The starting design is an 86-residue minibinder set against a bacterial MmcQ-like protein, which it meets mainly with its third and fourth strands and the loops that follow them.

Target sequence: MEIESLEKYLLSLKGAQGCYPFGPEAYVFKVMGKMFALTAIHNGIPSITLKCLPADGDFLVNEFASIIPGYHMNKQHWITIALTGELSESMLQDLADKSYNLVVSKLTRVNKEALSAL

Starting binder sequence: MIVDFEVLSVERTSPDELHVKVDLIDDEGEKIEVNILMDPSDDPDVPNGYDAAYMPADSNVKLDNAKVPQSVIFEAVREAVKLANQ

Predicted complex (target, then binder):
């Protein structure tokens, strides 16, 4: 899956907005002001960093060569996935959905209601 | 191995967002400047109550993730919060 297609998928999620707080080196994706994804390119290799439950992150890191603990983020709650072709498009989208939903589940009631009204 | 830090600046870019410049300092005294984006987190398991993303300020600088202890980032974020609340 190409990084541009993954970025379009991230922006398709309800209320998702992107910004470049570090300039072009990293693209940050937020829902109701809270980060749920970061994409970057390191030495020509695209990557995505996603929030996950620590136990899920431990499992994924052990099962996939392309997955490491969060490179730019808290290593207990985030994973970084190199886009090497090991993970399918559907798996990348599923992991992105899980990150988004985890962040949304932790929003305040007011922000959850505001998001649902969009 | 990063063993220390120095907060260079803290900027509040929105009511909920902080942008922070930090020197990470290795065991030989060499410095790598990083930018940290800090967003408040509602997750009680997140240290300091902020999700933090960091990147080298110079895009040509490589920062080996294995050489950056999480505790150093946690302490830098903690200091940035204190400075922002002065």
């Amino acid at each position: 899956m190409e990084i541009e297609s993954l970025e379009k998928y991230l922006l398709s999620l309800k209320g998702a907005q992107g910004c470049y707080p570090f300039g072009p080196e990293a693209y940050v994706f937020k829902v109701m002001g809270k980060m749920f994804a970061l994409t970057a390119i390191h030495n020509g290799i695209p990557s995505i960093t996603l929030k996950c439950l620590p136990a899920d992150g431990d499992f994924l890191v052990n099962e996939f060569a392309s997955i490491i603990p969060g490179y730019h983020m808290n290593k207990q709650h985030w994973i970084t996935i190199a886009l090497t072709g090991e993970l399918s498009e559907s798996m990348l989208q599923d992991l992105a959905d899980k990150s988004y939903n985890l962040v949304v589940s932790k929003l305040t009631r007011v922000n959850k209601e505001a998001l649902s009204a969009l | 191995m990063i063993v220390d830090f120095e907060v260079l600046s803290v900027e509040r870019t929105s009511p909920d967002e902080l942008h922070v410049k930090v020197d990470l300092i290795d065991d030989e005294g060499e410095k790598i400047e990083v930018n940290i984006l800090m967003d408040p987190s509602d997750d009680p398991d997140v240290p300091n109550g902020y999700d933090a993303a960091y990147m080298p300020a110079d895009s040509n600088v490589k920062l080996d993730n294995a050489k950056v202890p999480q505790s150093v980032i946690f302490e830098a974020v903690r200091e940035a919060v204190k400075l922002a609340n002065q």

Every structure and outcome described here is computed, and none has been measured.

On the binder's third strand, L37 lies against target P21, F22, V28 and M35. On the fourth, A53 touches target F22, M35 and M73, while Y54 hydrogen-bonds to target H72, backbone to backbone. Binder E17 and D39 form salt bridges with target K30, and binder D43 with target K51 and K106. Each mutant is built from the best design so far, the incumbent, and compared with it.

## Mutant 1: N65→Y

The loop mutation N65→Y leaves predicted binding unchanged. The asparagine rests against target Y71 and hydrogen-bonds to target K75. Tyrosine keeps the Y71 contact but gives up K75 to touch and hydrogen-bond to target H72. Elsewhere, binder D43 loses its salt bridge with target K51, while binder D51 settles against target W78. Gains and losses appear to balance, and the starting design remains the incumbent.

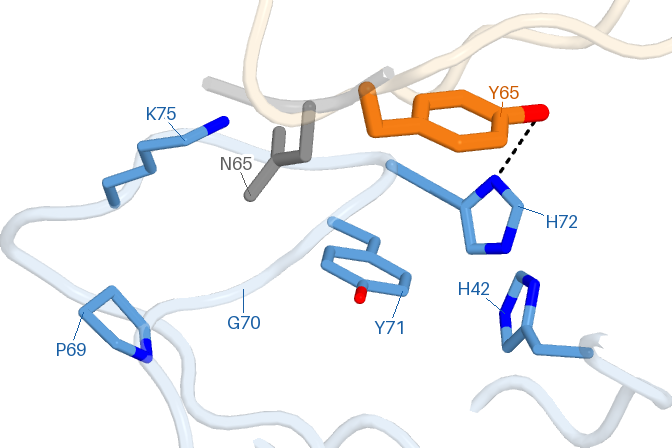
Binder N65→Y, with the old side chain in gray, the new one in orange, and target residues including Y71, H72 and K75 in blue. Here and below, any dashes link polar atoms that lie close in one sampled model; the text follows the consensus of the predictions, so the two can differ.

## Mutant 2: M55→E

The calculation is indifferent to M55→E, in the fourth strand. Methionine spreads across target F22, E25, A26 and H72. Glutamate retains only F22 among these and adds a hydrogen bond to target H42, which may compensate for the lost packing. Methionine stays.

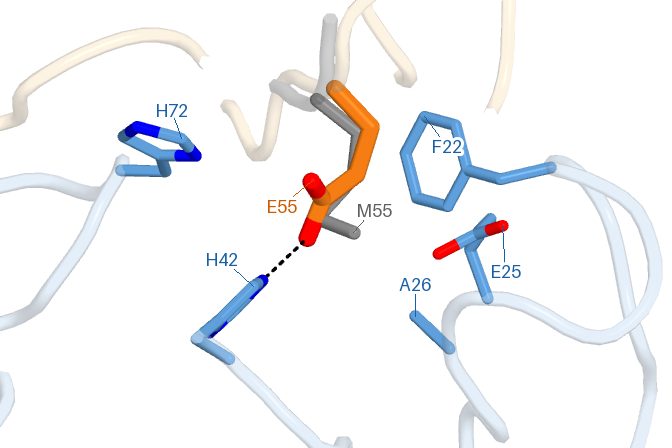
Binder M55→E among target F22, E25, A26, H42 and H72.

## Mutant 3: D51→V

With D51→V, also in the fourth strand, the design is about as likely to bind as before, by the model. Aspartate only grazes target M35, K51 and W78, whereas valine sits against the W78 ring. That nonpolar contact brings no evident net benefit, and the mutation is set aside.

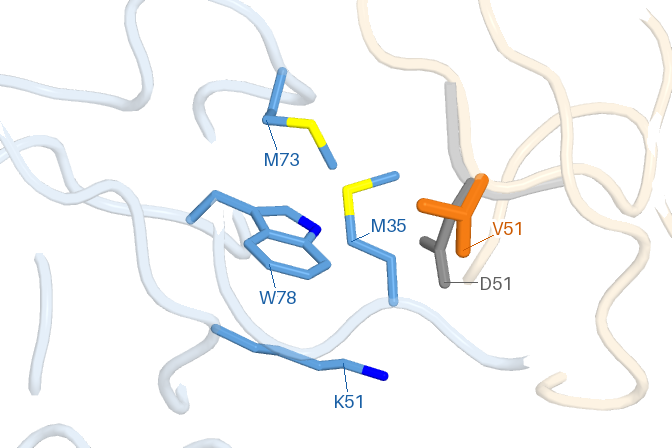
Binder D51→V beside target M35, K51, M73 and W78.

## Mutant 4: D39→V

Predicted binding is greatly improved by D39→V, in the third strand. Aspartate forms a salt bridge with target K30 while lying against target M35. Valine drops the bridge and keeps the methionine contact. Nearby, binder D42 gains a salt bridge with target K34, although binder N65 loses its hydrogen bond to target K75.

A plausible reading is that a carboxylate is costly to shield from water beside methionine, whereas valine suits both that nonpolar neighbor and a strand backbone. This mutant becomes the incumbent.

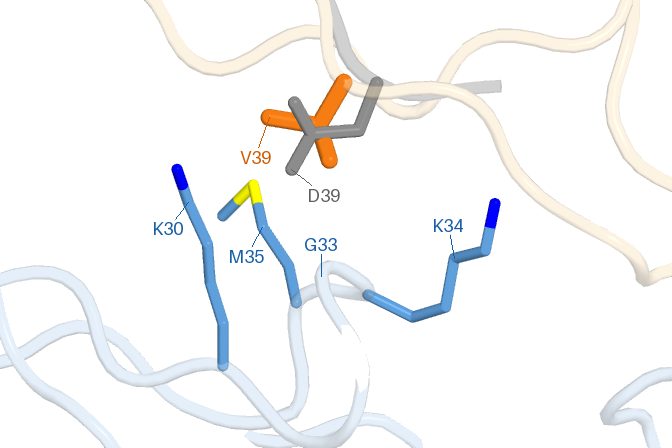
Binder D39→V with target K30, G33, K34 and M35.

## Mutant 5: A53→F

A53→F, in the fourth strand, is expected to hurt. In the incumbent, the alanine methyl group fits against target F22 and M35. Phenylalanine reaches target M35, L38, T49, H72 and W78, and the binder shifts. Binder D42 loses its hold on target L107 and T108, and binder D43 parts from target K51. The ring probably needs more room than the original pose allows, so a side chain that touches more can still fit worse. Alanine is retained.

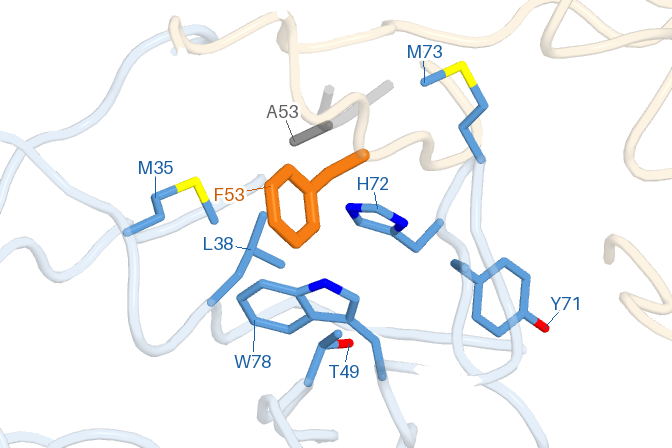
Binder A53→F amid target M35, L38, T49, H72 and W78.

## Mutant 6: H19→F

The calculation favors H19→F, in the second strand. Histidine leans on target P21, while phenylalanine lies against target F22. Pairing nonpolar aromatic rings is the likely benefit, and it seems to outweigh the loss of a hydrogen bond from binder D42 to the backbone of target T108. The incumbent now carries H19→F + D39→V.

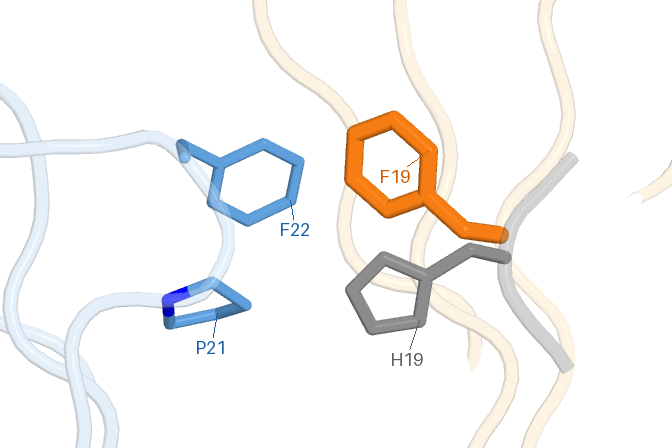
Binder H19→F next to target P21 and F22.

## Mutant 7: D43→A

The loop mutation D43→A makes the design less likely to bind, by the model. Aspartate forms a salt bridge with target K51 and touches target K106, but alanine hardly reaches K51. New contacts from binder S41, D42 and D45 do not make up the difference. An acid probably suits this lysine-rich patch, although the K51 bridge may not be the whole explanation, since mutant 1 loses it without penalty. D43 is kept.

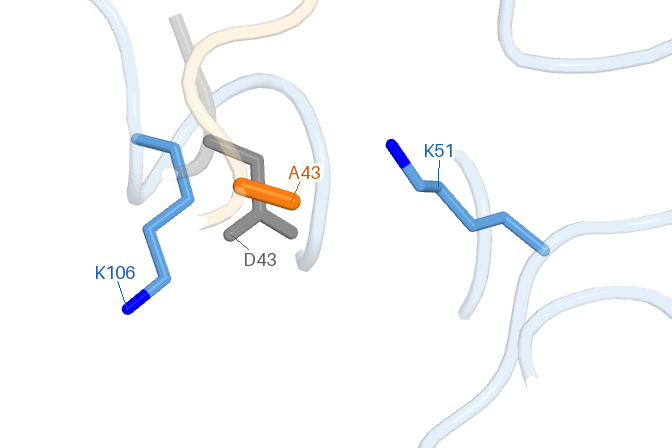
Binder D43→A with target K51 and K106.

## Mutant 8: N65→D

N65→D is expected to help. In the incumbent, this loop asparagine touches target Y71 and makes backbone-mediated hydrogen bonds with target P69 and K75. Aspartate lies against target Y71 and H72, hydrogen-bonds to the H72 backbone and forms a salt bridge with K75. Other contacts rearrange too, with binder D51 gaining a salt bridge to target K51 and binder A53 leaving target M35.

Tyrosine at this position also reaches H72, in the starting design, without a predicted gain, which suggests that the charge matters. The incumbent becomes H19→F + D39→V + N65→D.

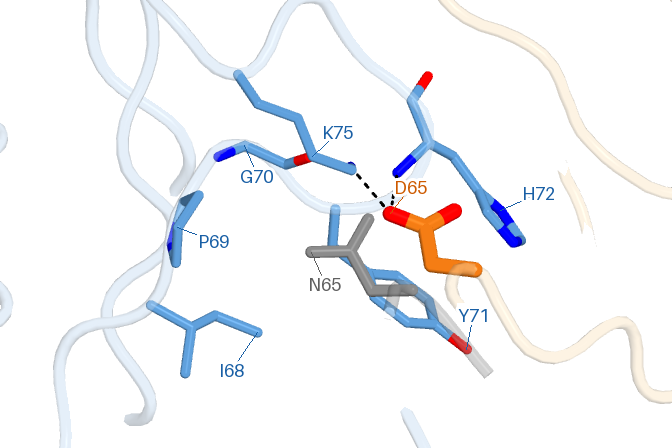
Binder N65→D near target P69, Y71, H72 and K75.

## Mutant 9: P40→K

Predicted binding holds steady with P40→K, in the third strand. Proline brushes target G33 and K34, and lysine makes a backbone hydrogen bond to K34. Binder D16 also gains a salt bridge with that target lysine. The new side chain itself finds no partner, which may explain the lack of benefit, and proline stays.

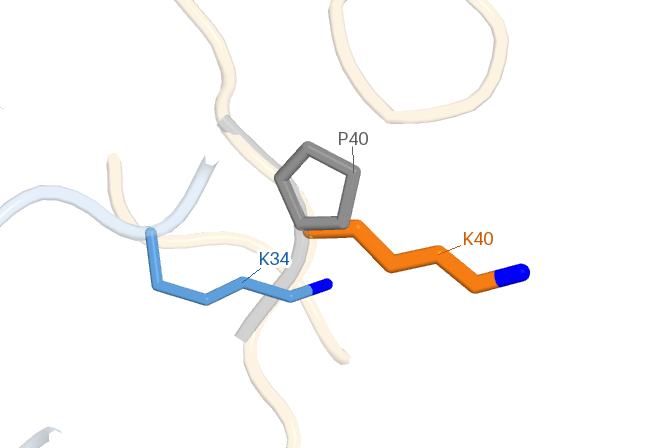
Binder P40→K beside target K34.

## Mutant 10: Y54→M

Y54→M is neither favored nor disfavored by the calculation. Both residues rest against target H72 and preserve the hydrogen bond between its backbone and that of the fourth strand. The position seems to work largely through its main chain, with no strict need for a ring. The incumbent stands.

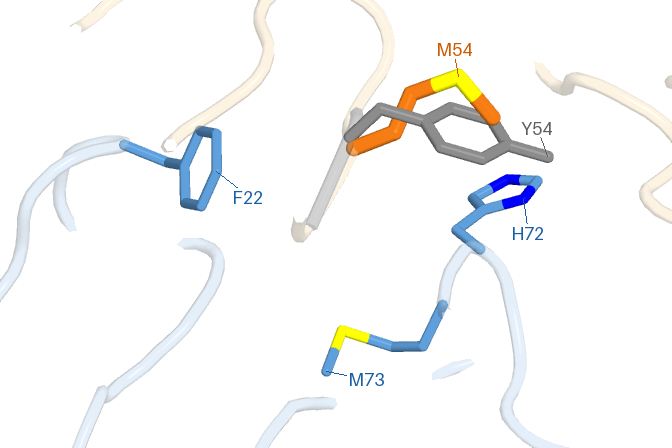
Binder Y54→M with target F22, H72 and M73.

## Mutant 11: M55→E

Made in the present incumbent, M55→E again leaves predicted binding unchanged. Methionine here touches target F22 and E25, while glutamate keeps F22 and hydrogen-bonds to target H42. A similar exchange is thus neutral in both backgrounds, suggesting a tolerant strand position. The mutation is not carried forward.

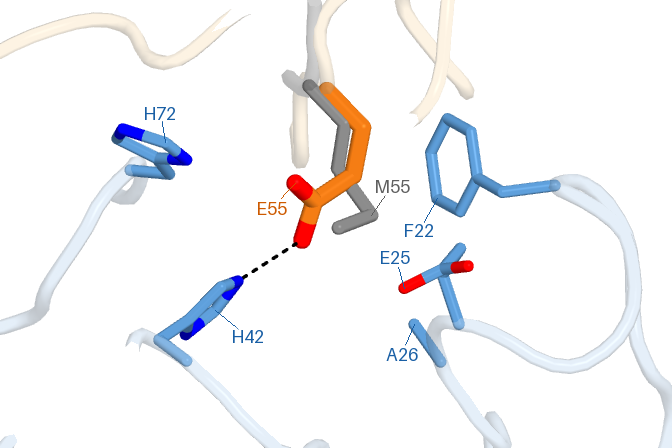
Binder M55→E shown against target F22, E25, A26, H42 and H72.

## Mutant 12: D42→N

The loop mutation D42→N is expected neither to help nor to hurt. Aspartate forms a salt bridge with target K34 and lies along target K106 and L107. Asparagine stays against K106 and hydrogen-bonds to its backbone, but the K34 bridge disappears, as does that between binder D43 and target K51. Charge at binder position 42 appears dispensable, though the incumbent keeps its aspartate.

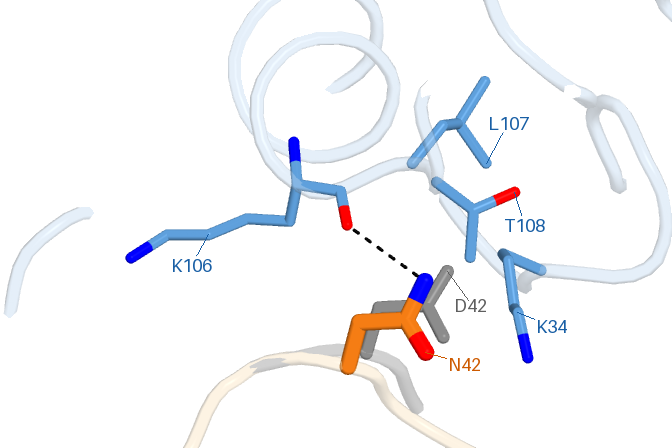
Binder D42→N near target K34, K106, L107 and T108.

## Mutant 13: D27→S

By the model, D27→S makes binding no more or less likely. Neither residue has a lasting contact with the target from this loop position, so a neutral outcome is unsurprising. The mutation is not adopted.

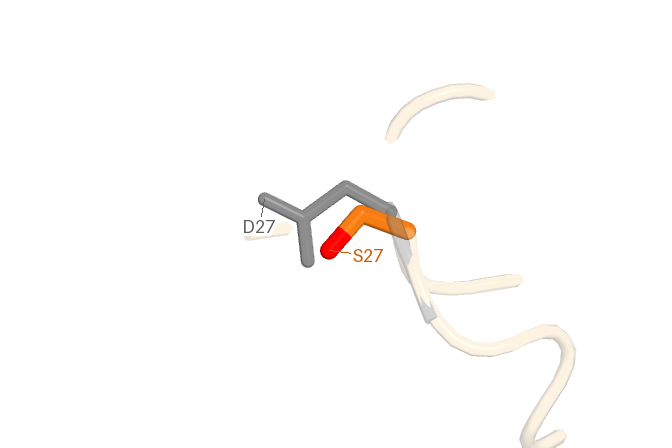
Binder D27→S, with no target residue near enough to draw.

## Mutant 14: D64→L

Predicted binding is unchanged by D64→L. The loop aspartate skims target Y71, and leucine makes only glancing contact with target Y71 and H72. A nonpolar side chain presumably gains little where so little of it meets the target. D64 remains.

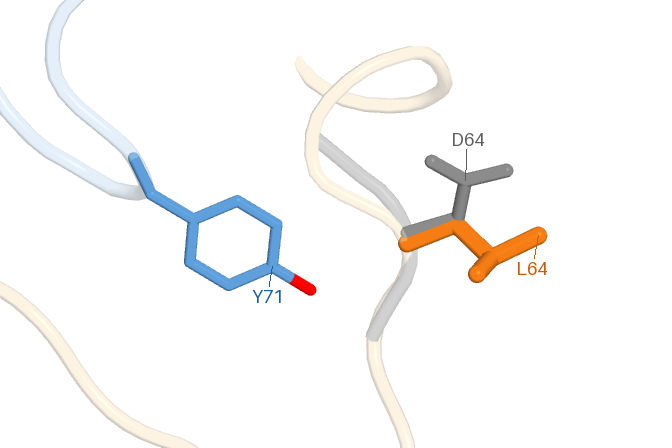
Binder D64→L beside target Y71.

## Mutant 15: D42→W

D42→W reduces predicted binding. Tryptophan lies against target L102 and K106, giving up the aspartate's salt bridge with target K34 and its contact with target L107. Binder D43 also loses its bridge to target K51. Because asparagine sacrifices the same bridges without penalty, the likelier cause is the bulky, largely nonpolar ring in a loop facing charged side chains. The incumbent is retained.

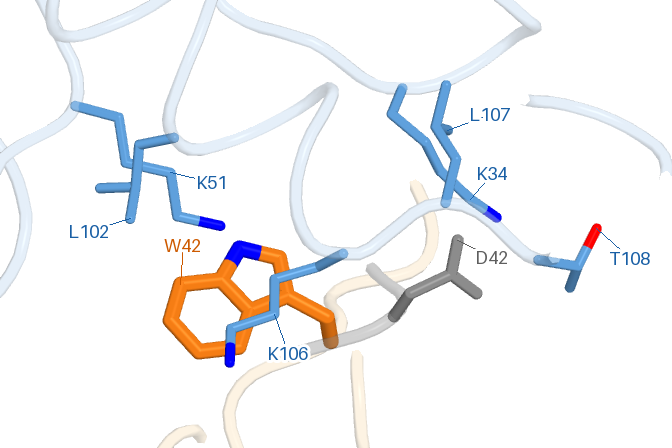
Binder D42→W among target K34, K51, L102, K106 and L107.

## Mutant 16: K62→E

The calculation shows no preference between K62→E and the incumbent. Lysine and glutamate alike scarcely reach target N43, so the charge reversal probably falls too near the rim of the interface to matter. The loop keeps its lysine.

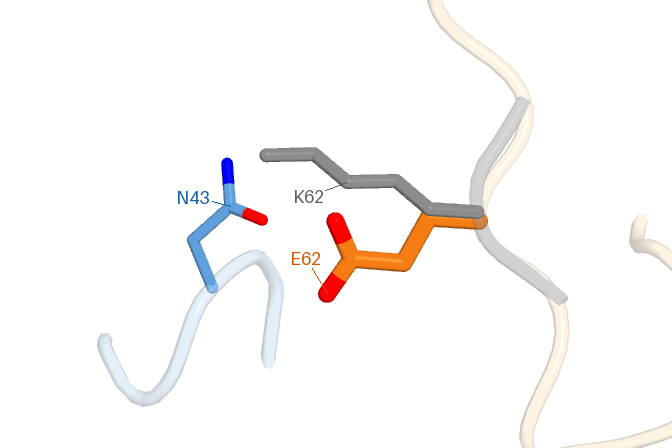
Binder K62→E with target N43.

## Mutant 17: S59→H

S59→H has no appreciable effect on predicted binding. Serine and histidine both rest against target E25 from the binder's loop. Binder K62 gains a hydrogen bond to target N43, apparently too peripheral to count for much, and serine stays.

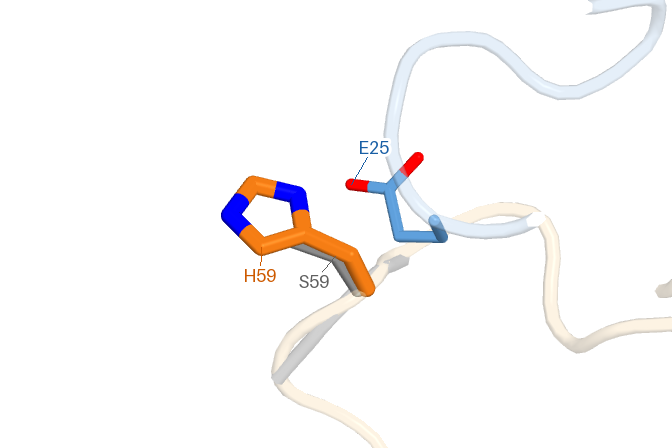
Binder S59→H next to target E25.

## What the target asks of a binder

The best design of the series is mutant 8, which carries H19→F + D39→V + N65→D. By the model it is far more likely to bind than the starting design, and its interface is predicted with confidence.

Final binder sequence: MIVDFEVLSVERTSPDELFVKVDLIDDEGEKIEVNILMVPSDDPDVPNGYDAAYMPADSNVKLDDAKVPQSVIFEAVREAVKLANQ

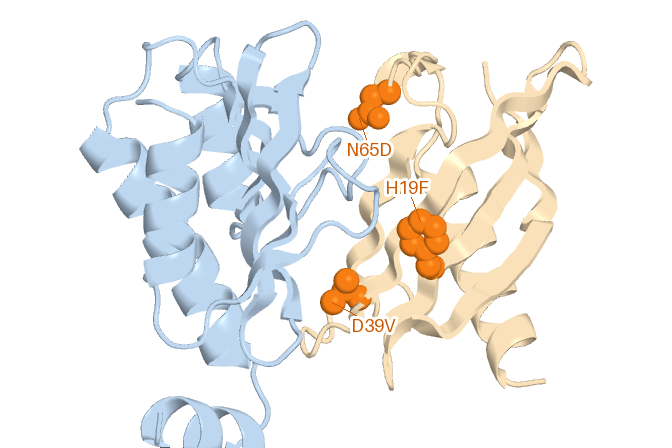
The final complex, with the target in pale blue, the binder in pale orange, and side chains that differ from the start as orange spheres.

The predictions favor a nonpolar strand surface over target P21, F22, V28, M35 and M73, supplied by binder F19, L37, V39 and A53. Valine in place of aspartate at position 39 gives the largest predicted gain, phenylalanine is preferred to histidine at 19, and position 53 fares better small. Binder position 54 pairs its backbone with target H72 and accepts tyrosine or methionine.

Around this center, the predictions favor acids facing target lysines, notably binder D43 by target K51 and K106, and binder D65 by target K75. Binder position 42 is content with a small polar residue, charged or neutral. The substitutions tried at binder positions 27, 40, 51, 55, 59, 62 and 64 make little computed difference. The choices to avoid, as far as the predictions go, are aspartate at binder position 39, a bulky ring at 42 or 53, and trimming the acid at 43 to alanine.